The target is the Co(2)-response secreted protease from Lamiales.

Target sequence: MNYPSIAVSGLKANESRTVNRTVTNVGEKDLIYTATVEAPASVQVEVVPKKLQFTNNVTKLSFQVTFKLIATSQENLFGSILWSTDRYKVRSPFVVSNA

Starting minibinder sequence: DDDDEIDDNVEEPEEMKYFYKHMSNPPPPLYDDFNVNEFDFTRKQKIKFLKYYKKGLKSYAKKSKKWRPVYKEFKKDFKKFKKQ

In silico complex, binder last:
């Protein structure tokens, strides 16, 4: 279960919305996850920071995701943030709509 | 846990179906907390979504001891949400 992380509704053209998330490492310790984004061209998605470094003592880390709608659409915009190491890929799906 | 009957009469929006589609098996190494109140769902839809999520976390907790504290904490949070 890679659960729904983010739903953003009511976003207007050229409007930005920032969402905060906290992730808990329930896998191997001492891994660094790097973010990549899969999104339609009509929405810009920025993840900060792009790297999450977990250690034995640091099992919870936070990041921000900023969505900016570049072009209006009648349909929902679907995408994902992919947190990757050499061994694991973890998908955080998102949905953006312009109400 | 037997009181978590899912209401089939609650309509599932496209966003909710998309999130179900991306459920992992086996359990992922990262747990992403979320705030269901950020979703543009009715209260009945939020409860339905959280009931499915609870079932998923229960399954993960059976497969991985590291997911057991996550499931336990979620149960507390969901009970609190239902009382609001």
């Amino acid at each position: 279960m890679n659960y729904p992380s983010i739903a953003v509704s009511g976003l207007k053209a050229n409007e930005s919305r920032t969402v905060n998330r906290t992730v808990t490492n329930v896998g191997e310790k001492d891994l660094i996850y790097t973010a990549t984004v899969e999104a339609p061209a009509s929405v810009q998605v920025e993840v900060v920071p792009k790297k999450l470094q977990f250690t034995n003592n640091v099992t919870k880390l936070s990041f921000q995701v900023t969505f900016k709608l570049i072009a209006t659409s009648q349909e929902n915009l679907f995408g994902s943030i992919l947190w990757s190491t050499d061994r694991y890929k973890v998908r955080s799906p998102f949905v953006v709509s312009n109400a | 846990d037997d009181d978590d009957e899912i209401d089939d009469n609650v309509e599932e929006p496209e966003e909710m179906k998309y999130f179900y589609k991306h459920m992992s098996n086996p359990p992922p190494p990262l747990y992403d907390d979320f705030n269901v109140n950020e979703f543009d769902f009715t209260r009945k839809q939020k409860i339905k979504f959280l009931k499915y999520y609870k079932k998923g976390l229960k399954s993960y907790a059976k497969k991985s001891k590291k997911w057991r504290p996550v499931y336990k904490e979620f149960k507390k949070d969901f009970k609190k949400f239902k009382k609001q």

Nothing here is measured in a lab: every structure and every outcome is a computed prediction.

In the first step, the N25L/P28L form of the binder is predicted to grip the target less tightly than the starting design, which remains the incumbent. Both positions lie in a binder loop, and position 25 makes no lasting contact as either residue. Binder P28 rests against target M1, whereas L28 only grazes target V90, and neighboring binder P29 loses its backbone hydrogen bond to target G27. Proline's rigidity may help shape this loop, though the two replacements are not tested apart.

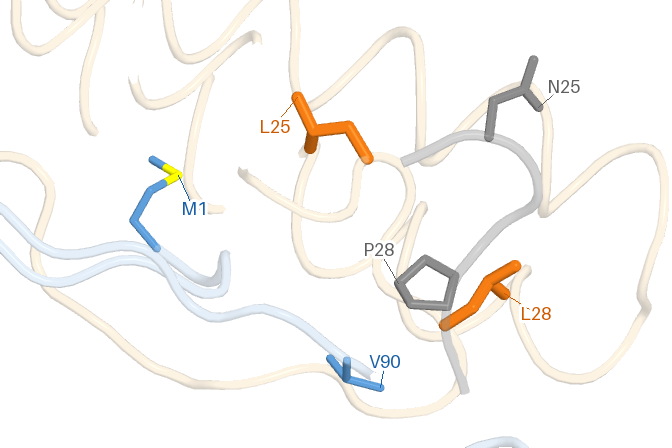
N25L/P28L near target M1 and V90, with old side chains in gray, new ones in orange and target residues in blue. The close-ups each come from a single predicted structure, whose polar contacts are dashed; a bond that most other predictions lack is treated as absent in the text.

Variant Y18M/D32H, modelled against the target, shows about the same affinity and is not kept. In the binder's first helix, Y18 lies against target F78, P93 and V95 and hydrogen-bonds to the backbone of target G79; methionine retains only the F78 contact. On the binder's strand, H32 trades a hydrogen bond to target S5 for added packing against target F63 and S92. A loss at one site could be masking a gain at the other.

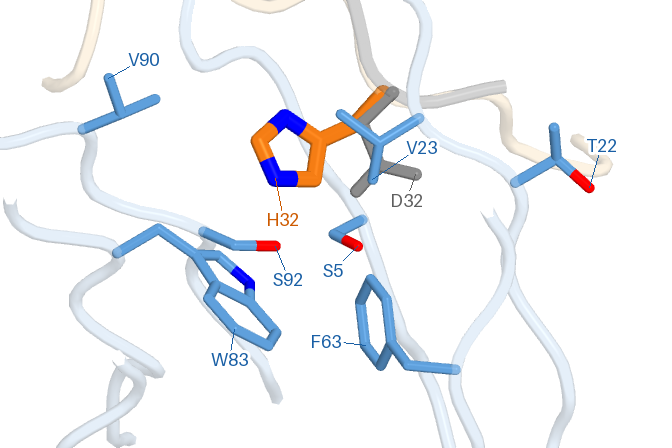
D32H among target residues including S5, V23, F63 and S92.

F34G/E38Q probably impairs binding, according to the prediction, so the incumbent stays. In the loop after the binder's strand, G34 swaps ring packing on target Y3 for backbone hydrogen bonds to target N2 and Y3. Binder Q38 turns a salt bridge with target R21 into a hydrogen bond and also reaches target S5, I6 and A7. The added contacts apparently fail to make up for the lost ring, the lost charge or glycine's flexibility.

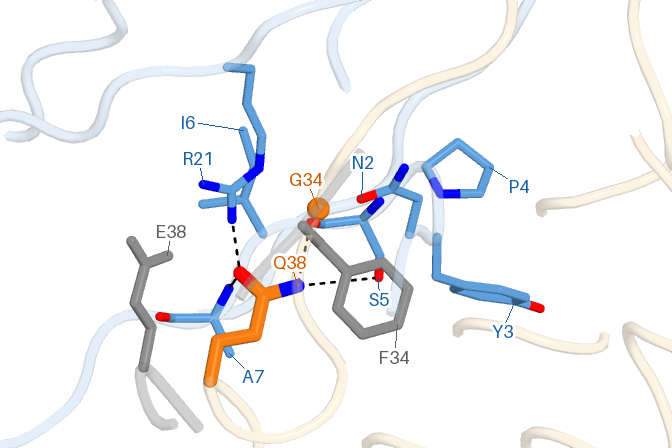
F34G/E38Q beside target residues N2 through A7 and R21.

S24G/Y31K is computed to be neutral for binding and is set aside. Binder loop position 24 only brushes the start of the target chain, before and after. On the binder's strand, K31 loses the tyrosine's packing against target T24 but preserves the backbone hydrogen bond to it, a link that needs no particular side chain.

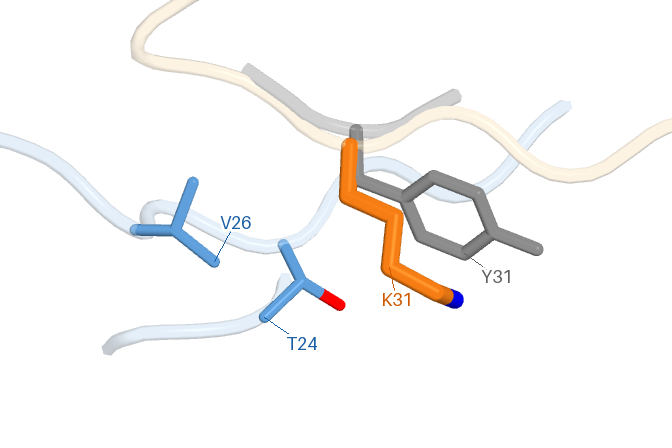
Y31K next to target T24 and V26.

Taken alone, the N9S variant is expected to bind about as tightly as the incumbent, which stays. This replacement exchanges one small polar residue for another in a binder loop, and neither holds a contact with the target.

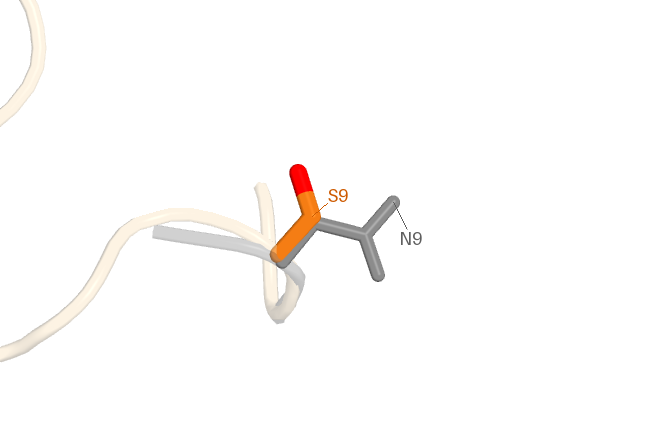
N9S, with no target residue near enough to be drawn.

The D40N/K76R form is predicted to grip the target about as tightly as the incumbent and is not adopted. Binder loop residue D40 skims target S9, and asparagine skims target S9 and A99. Position 76, in the binder's third helix, stays positively charged and makes no lasting contact. Neither site seems to have much to lose.

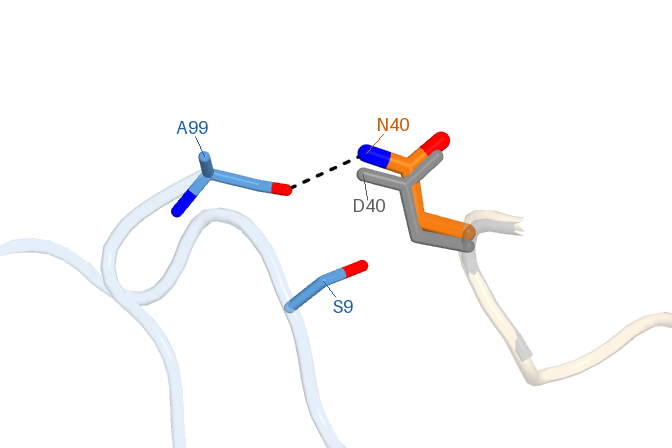
D40N near target S9 and A99.

Variant F19N/F49S, modelled against the target, shows a large loss in affinity and is dropped. In the incumbent, F19 of the first helix nestles against target P4, A7, P93, F94 and V95, while F49 of the second helix covers target Y3 and P4. The variant cannot be placed reliably on the target, so its contacts are unknown. Putting small polar groups in place of both rings likely removes a hydrophobic anchor, but the share due to each is unresolved.

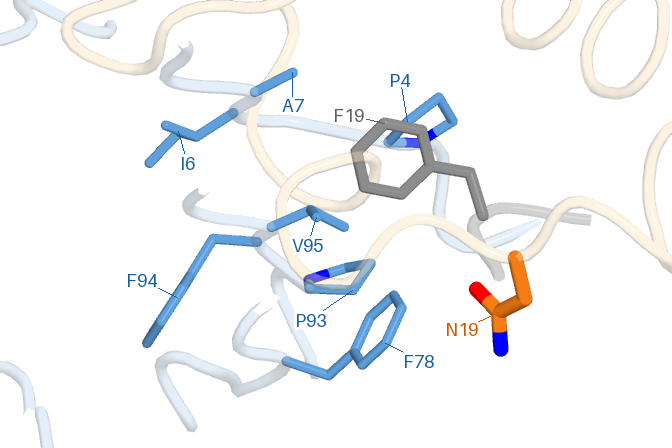
F19N laid onto the earlier design's pose, amid target residues including P4, A7, P93, F94 and V95.

D40V probably makes no difference to predicted binding, and the incumbent stands. Valine in this binder loop packs against target S9, which aspartate only skims. Covering a small polar residue presumably offers little hydrophobic reward.

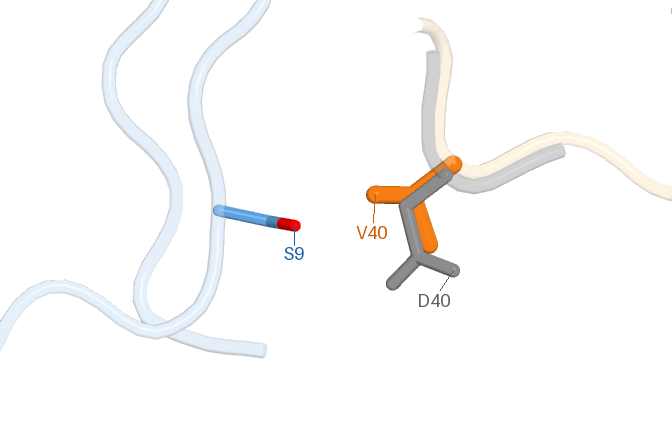
D40V beside target S9.

L30V is computed to be unfavorable for binding and is discarded. From the binder's strand, L30 reaches a largely hydrophobic cluster of target N25, Y33, F54 and V90. The shorter valine holds no contact, the binder shifts on the target, and binder P29 loses its backbone hydrogen bond to target V26. Being nonpolar is apparently not enough here, and the site seems to need leucine's reach.

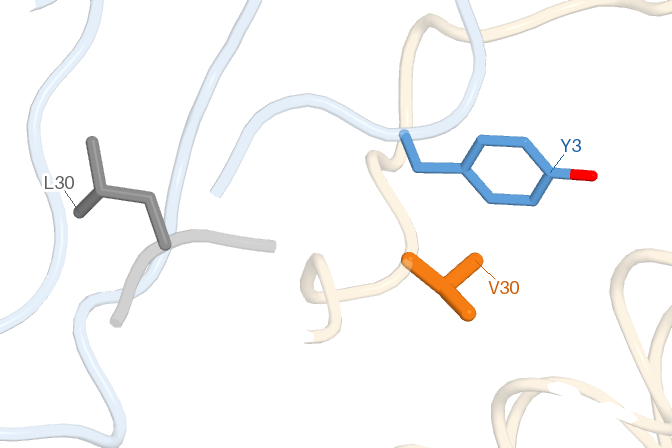
L30V with the old binder laid onto the new pose, near target Y3.

Taken as a pair, E14Y/Y31R may well bind less tightly than the incumbent, by prediction, and is not kept. In the binder's first helix, Y14 still lies against target F78 but lacks glutamate's hydrogen bond to target N76. On the binder's strand, R31 keeps the backbone bond to target T24 and loses the packing against it, while binder D33 gives up a hydrogen bond to target T22. This step cannot tell which replacement is responsible.

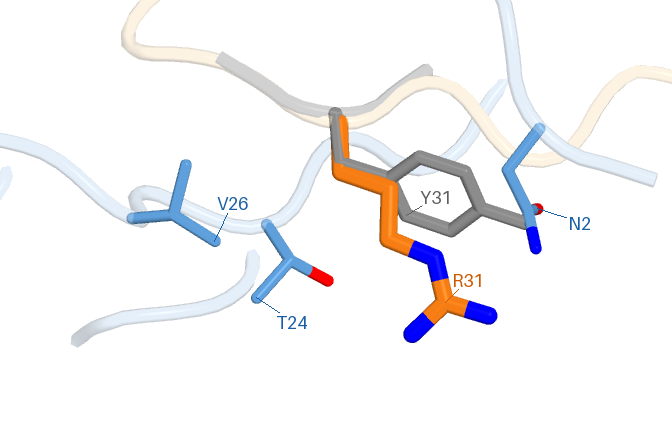
Y31R near target N2, T24 and V26.

The M23L form is expected to grip the target roughly as tightly as the incumbent, which again stays. This binder loop residue moves its packing from target Y3 to target M1, plausibly an even trade for nonpolar side chains of similar size.

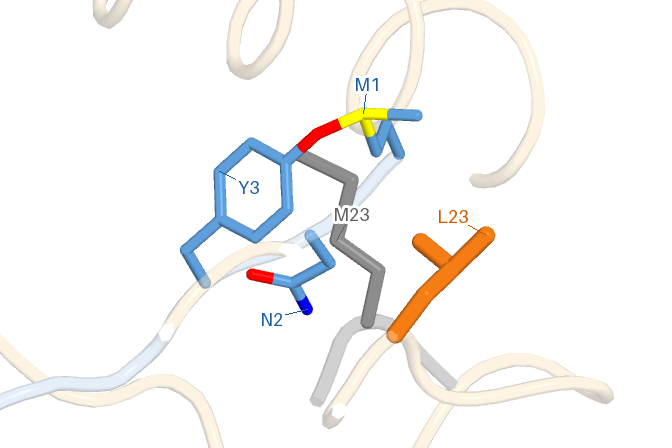
M23L alongside target M1, N2 and Y3.

Variant D32I, modelled against the target, shows a large gain in affinity and becomes the incumbent. On the binder's strand, aspartate hydrogen-bonds to target S5 and touches target V23. Isoleucine gives up that bond and fits against target P4, R21, V23 and F63. The likely explanation is that a charge is costly to bury on this mostly nonpolar patch, whereas a branched hydrocarbon suits both the patch and a strand backbone. Histidine also reaches target F63, without a net gain, but it is more polar and is tested only together with Y18M.

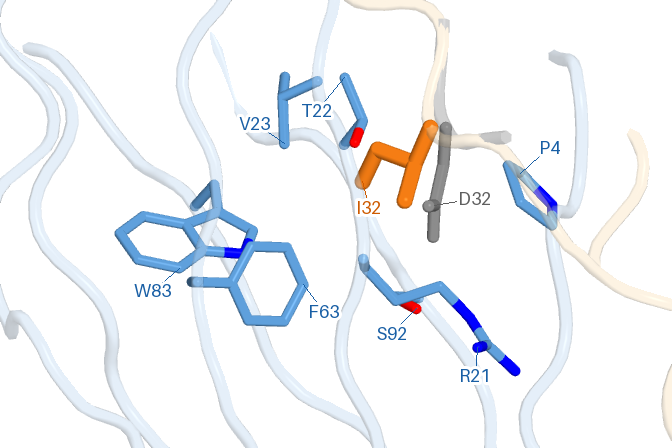
D32I surrounded by target residues including P4, R21, V23 and F63.

P26E/L57F, added to D32I, probably improves binding, according to the prediction, and both replacements join the incumbent. Binder loop position 26 has no lasting contact either way. In the binder's second helix, F57 reaches target N2, where leucine has no steady partner. Nearby, binder Y53 gains hydrogen bonds to target S5 and the backbone of target Y3, and binder F39 picks up target I6. The larger ring may help settle the start of the target chain, though a contribution from P26E cannot be excluded.

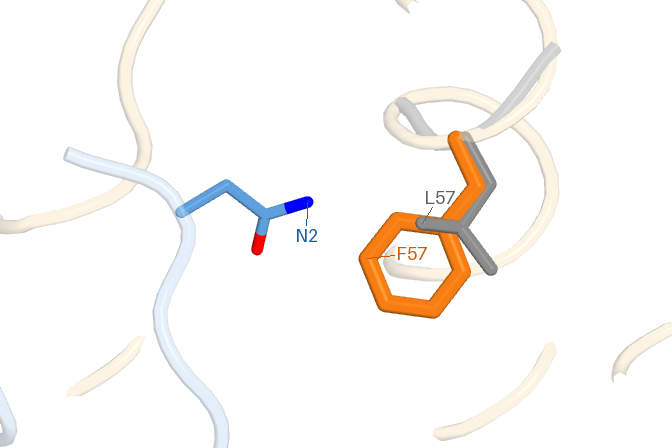
L57F next to target N2.

Y31R is predicted to be unfavorable for binding, so tyrosine stays on the binder's strand. In this incumbent, Y31 lies against both P4 and T24 of the target. Arginine keeps the backbone bond to T24 but moves its packing to target N2, and binder Y53 loses its bond to target Y3. Lost ring packing is a plausible cause. The earlier tolerance of lysine may reflect its pairing with S24G, or a design in which the ring has no contact with target P4 to lose.

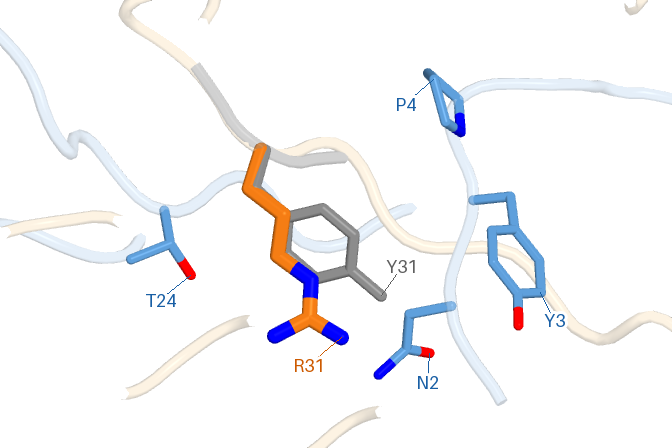
Y31R beside target N2, Y3, P4 and T24.

Taken alone on the updated incumbent, N9S is expected to leave binding about as tight as before, and it is not kept. This binder loop position still has no stable target partner. Binder Y53 loses its hydrogen bond to the backbone of target Y3, which suggests that this bond matters little by itself.

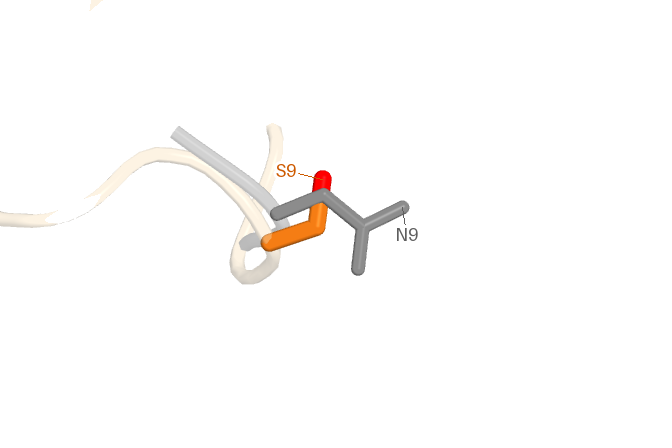
N9S in close-up, with no target residue within drawing range.

The Y53F form is computed to grip the target about as tightly as the incumbent and is passed over. Without its hydroxyl, this residue of the binder's second helix loses hydrogen bonds to target Y3 and S5, and its ring moves from target N2 to target Y3 and P4. Either the bonds are dispensable or the new packing compensates for them.

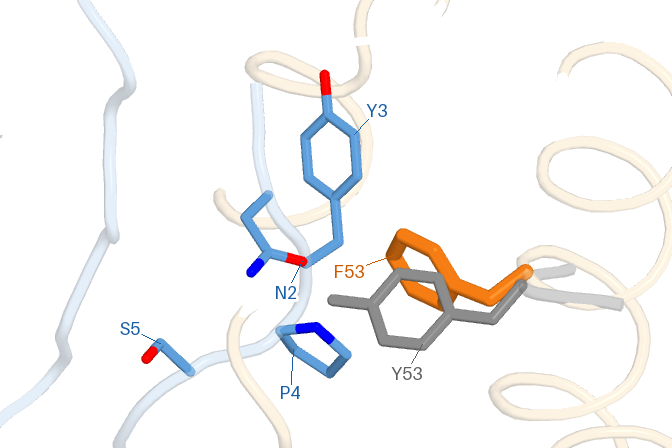
Y53F near target N2, Y3, P4 and S5.

Variant F34Q/E38Y, modelled against the target, shows a loss in affinity, leaving the incumbent unchanged. In the binder loop, Q34 exchanges ring packing on target P4 for hydrogen bonds to target Y3, S5, I6 and R21. Binder Y38 forfeits the salt bridge to target R21 and merely grazes target A7. As with F34G/E38Q, extra hydrogen bonds do not rescue the pair, perhaps because polar groups must shed water to form them.

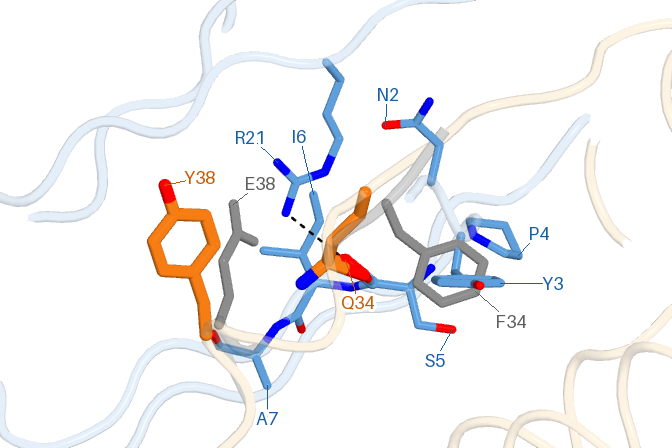
F34Q/E38Y alongside target residues N2 through A7 and R21.

The best design overall is D32I/P26E/L57F. It is predicted to bind far better than the starting design, with a confidently modelled interface.

Final sequence: DDDDEIDDNVEEPEEMKYFYKHMSNEPPPLYIDFNVNEFDFTRKQKIKFLKYYKKGFKSYAKKSKKWRPVYKEFKKDFKKFKKQ

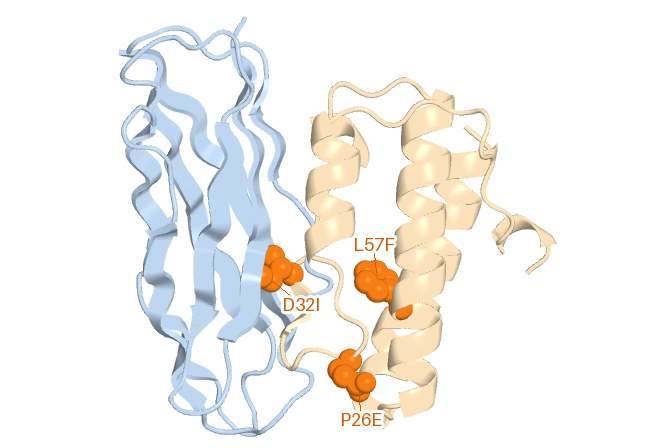
The whole final complex, with the target in pale blue, the binder in pale orange and the side chains that differ from the start as orange spheres.

The predictions favor a binder strand that pairs its backbone with target T22 and T24 and carries well-fitted hydrophobic side chains. That means leucine at binder position 30 for target Y33, F54 and V90, tyrosine at 31 for target P4 and T24, and isoleucine at 32 for the patch around target V23 and F63. They also favor keeping the binder's F19/F49 pair, of which F19 still covers target P93, F94 and V95 in the final design, and keeping binder F34 together with the E38 salt bridge to target R21. Phenylalanine at binder position 57, against target N2, is favored in company with binder E26.

The replacements to avoid are those that shorten binder L30, put arginine at 31, make 19 and 49 small and polar, or trade the ring at 34 and the charge at 38 for hydrogen bonds. The N25L/P28L loop is also disfavored. The replacements tried at binder positions 9, 23, 40, 53 and 76 change little. On this target, predicted affinity appears to benefit more from close nonpolar packing than from additional polar contacts.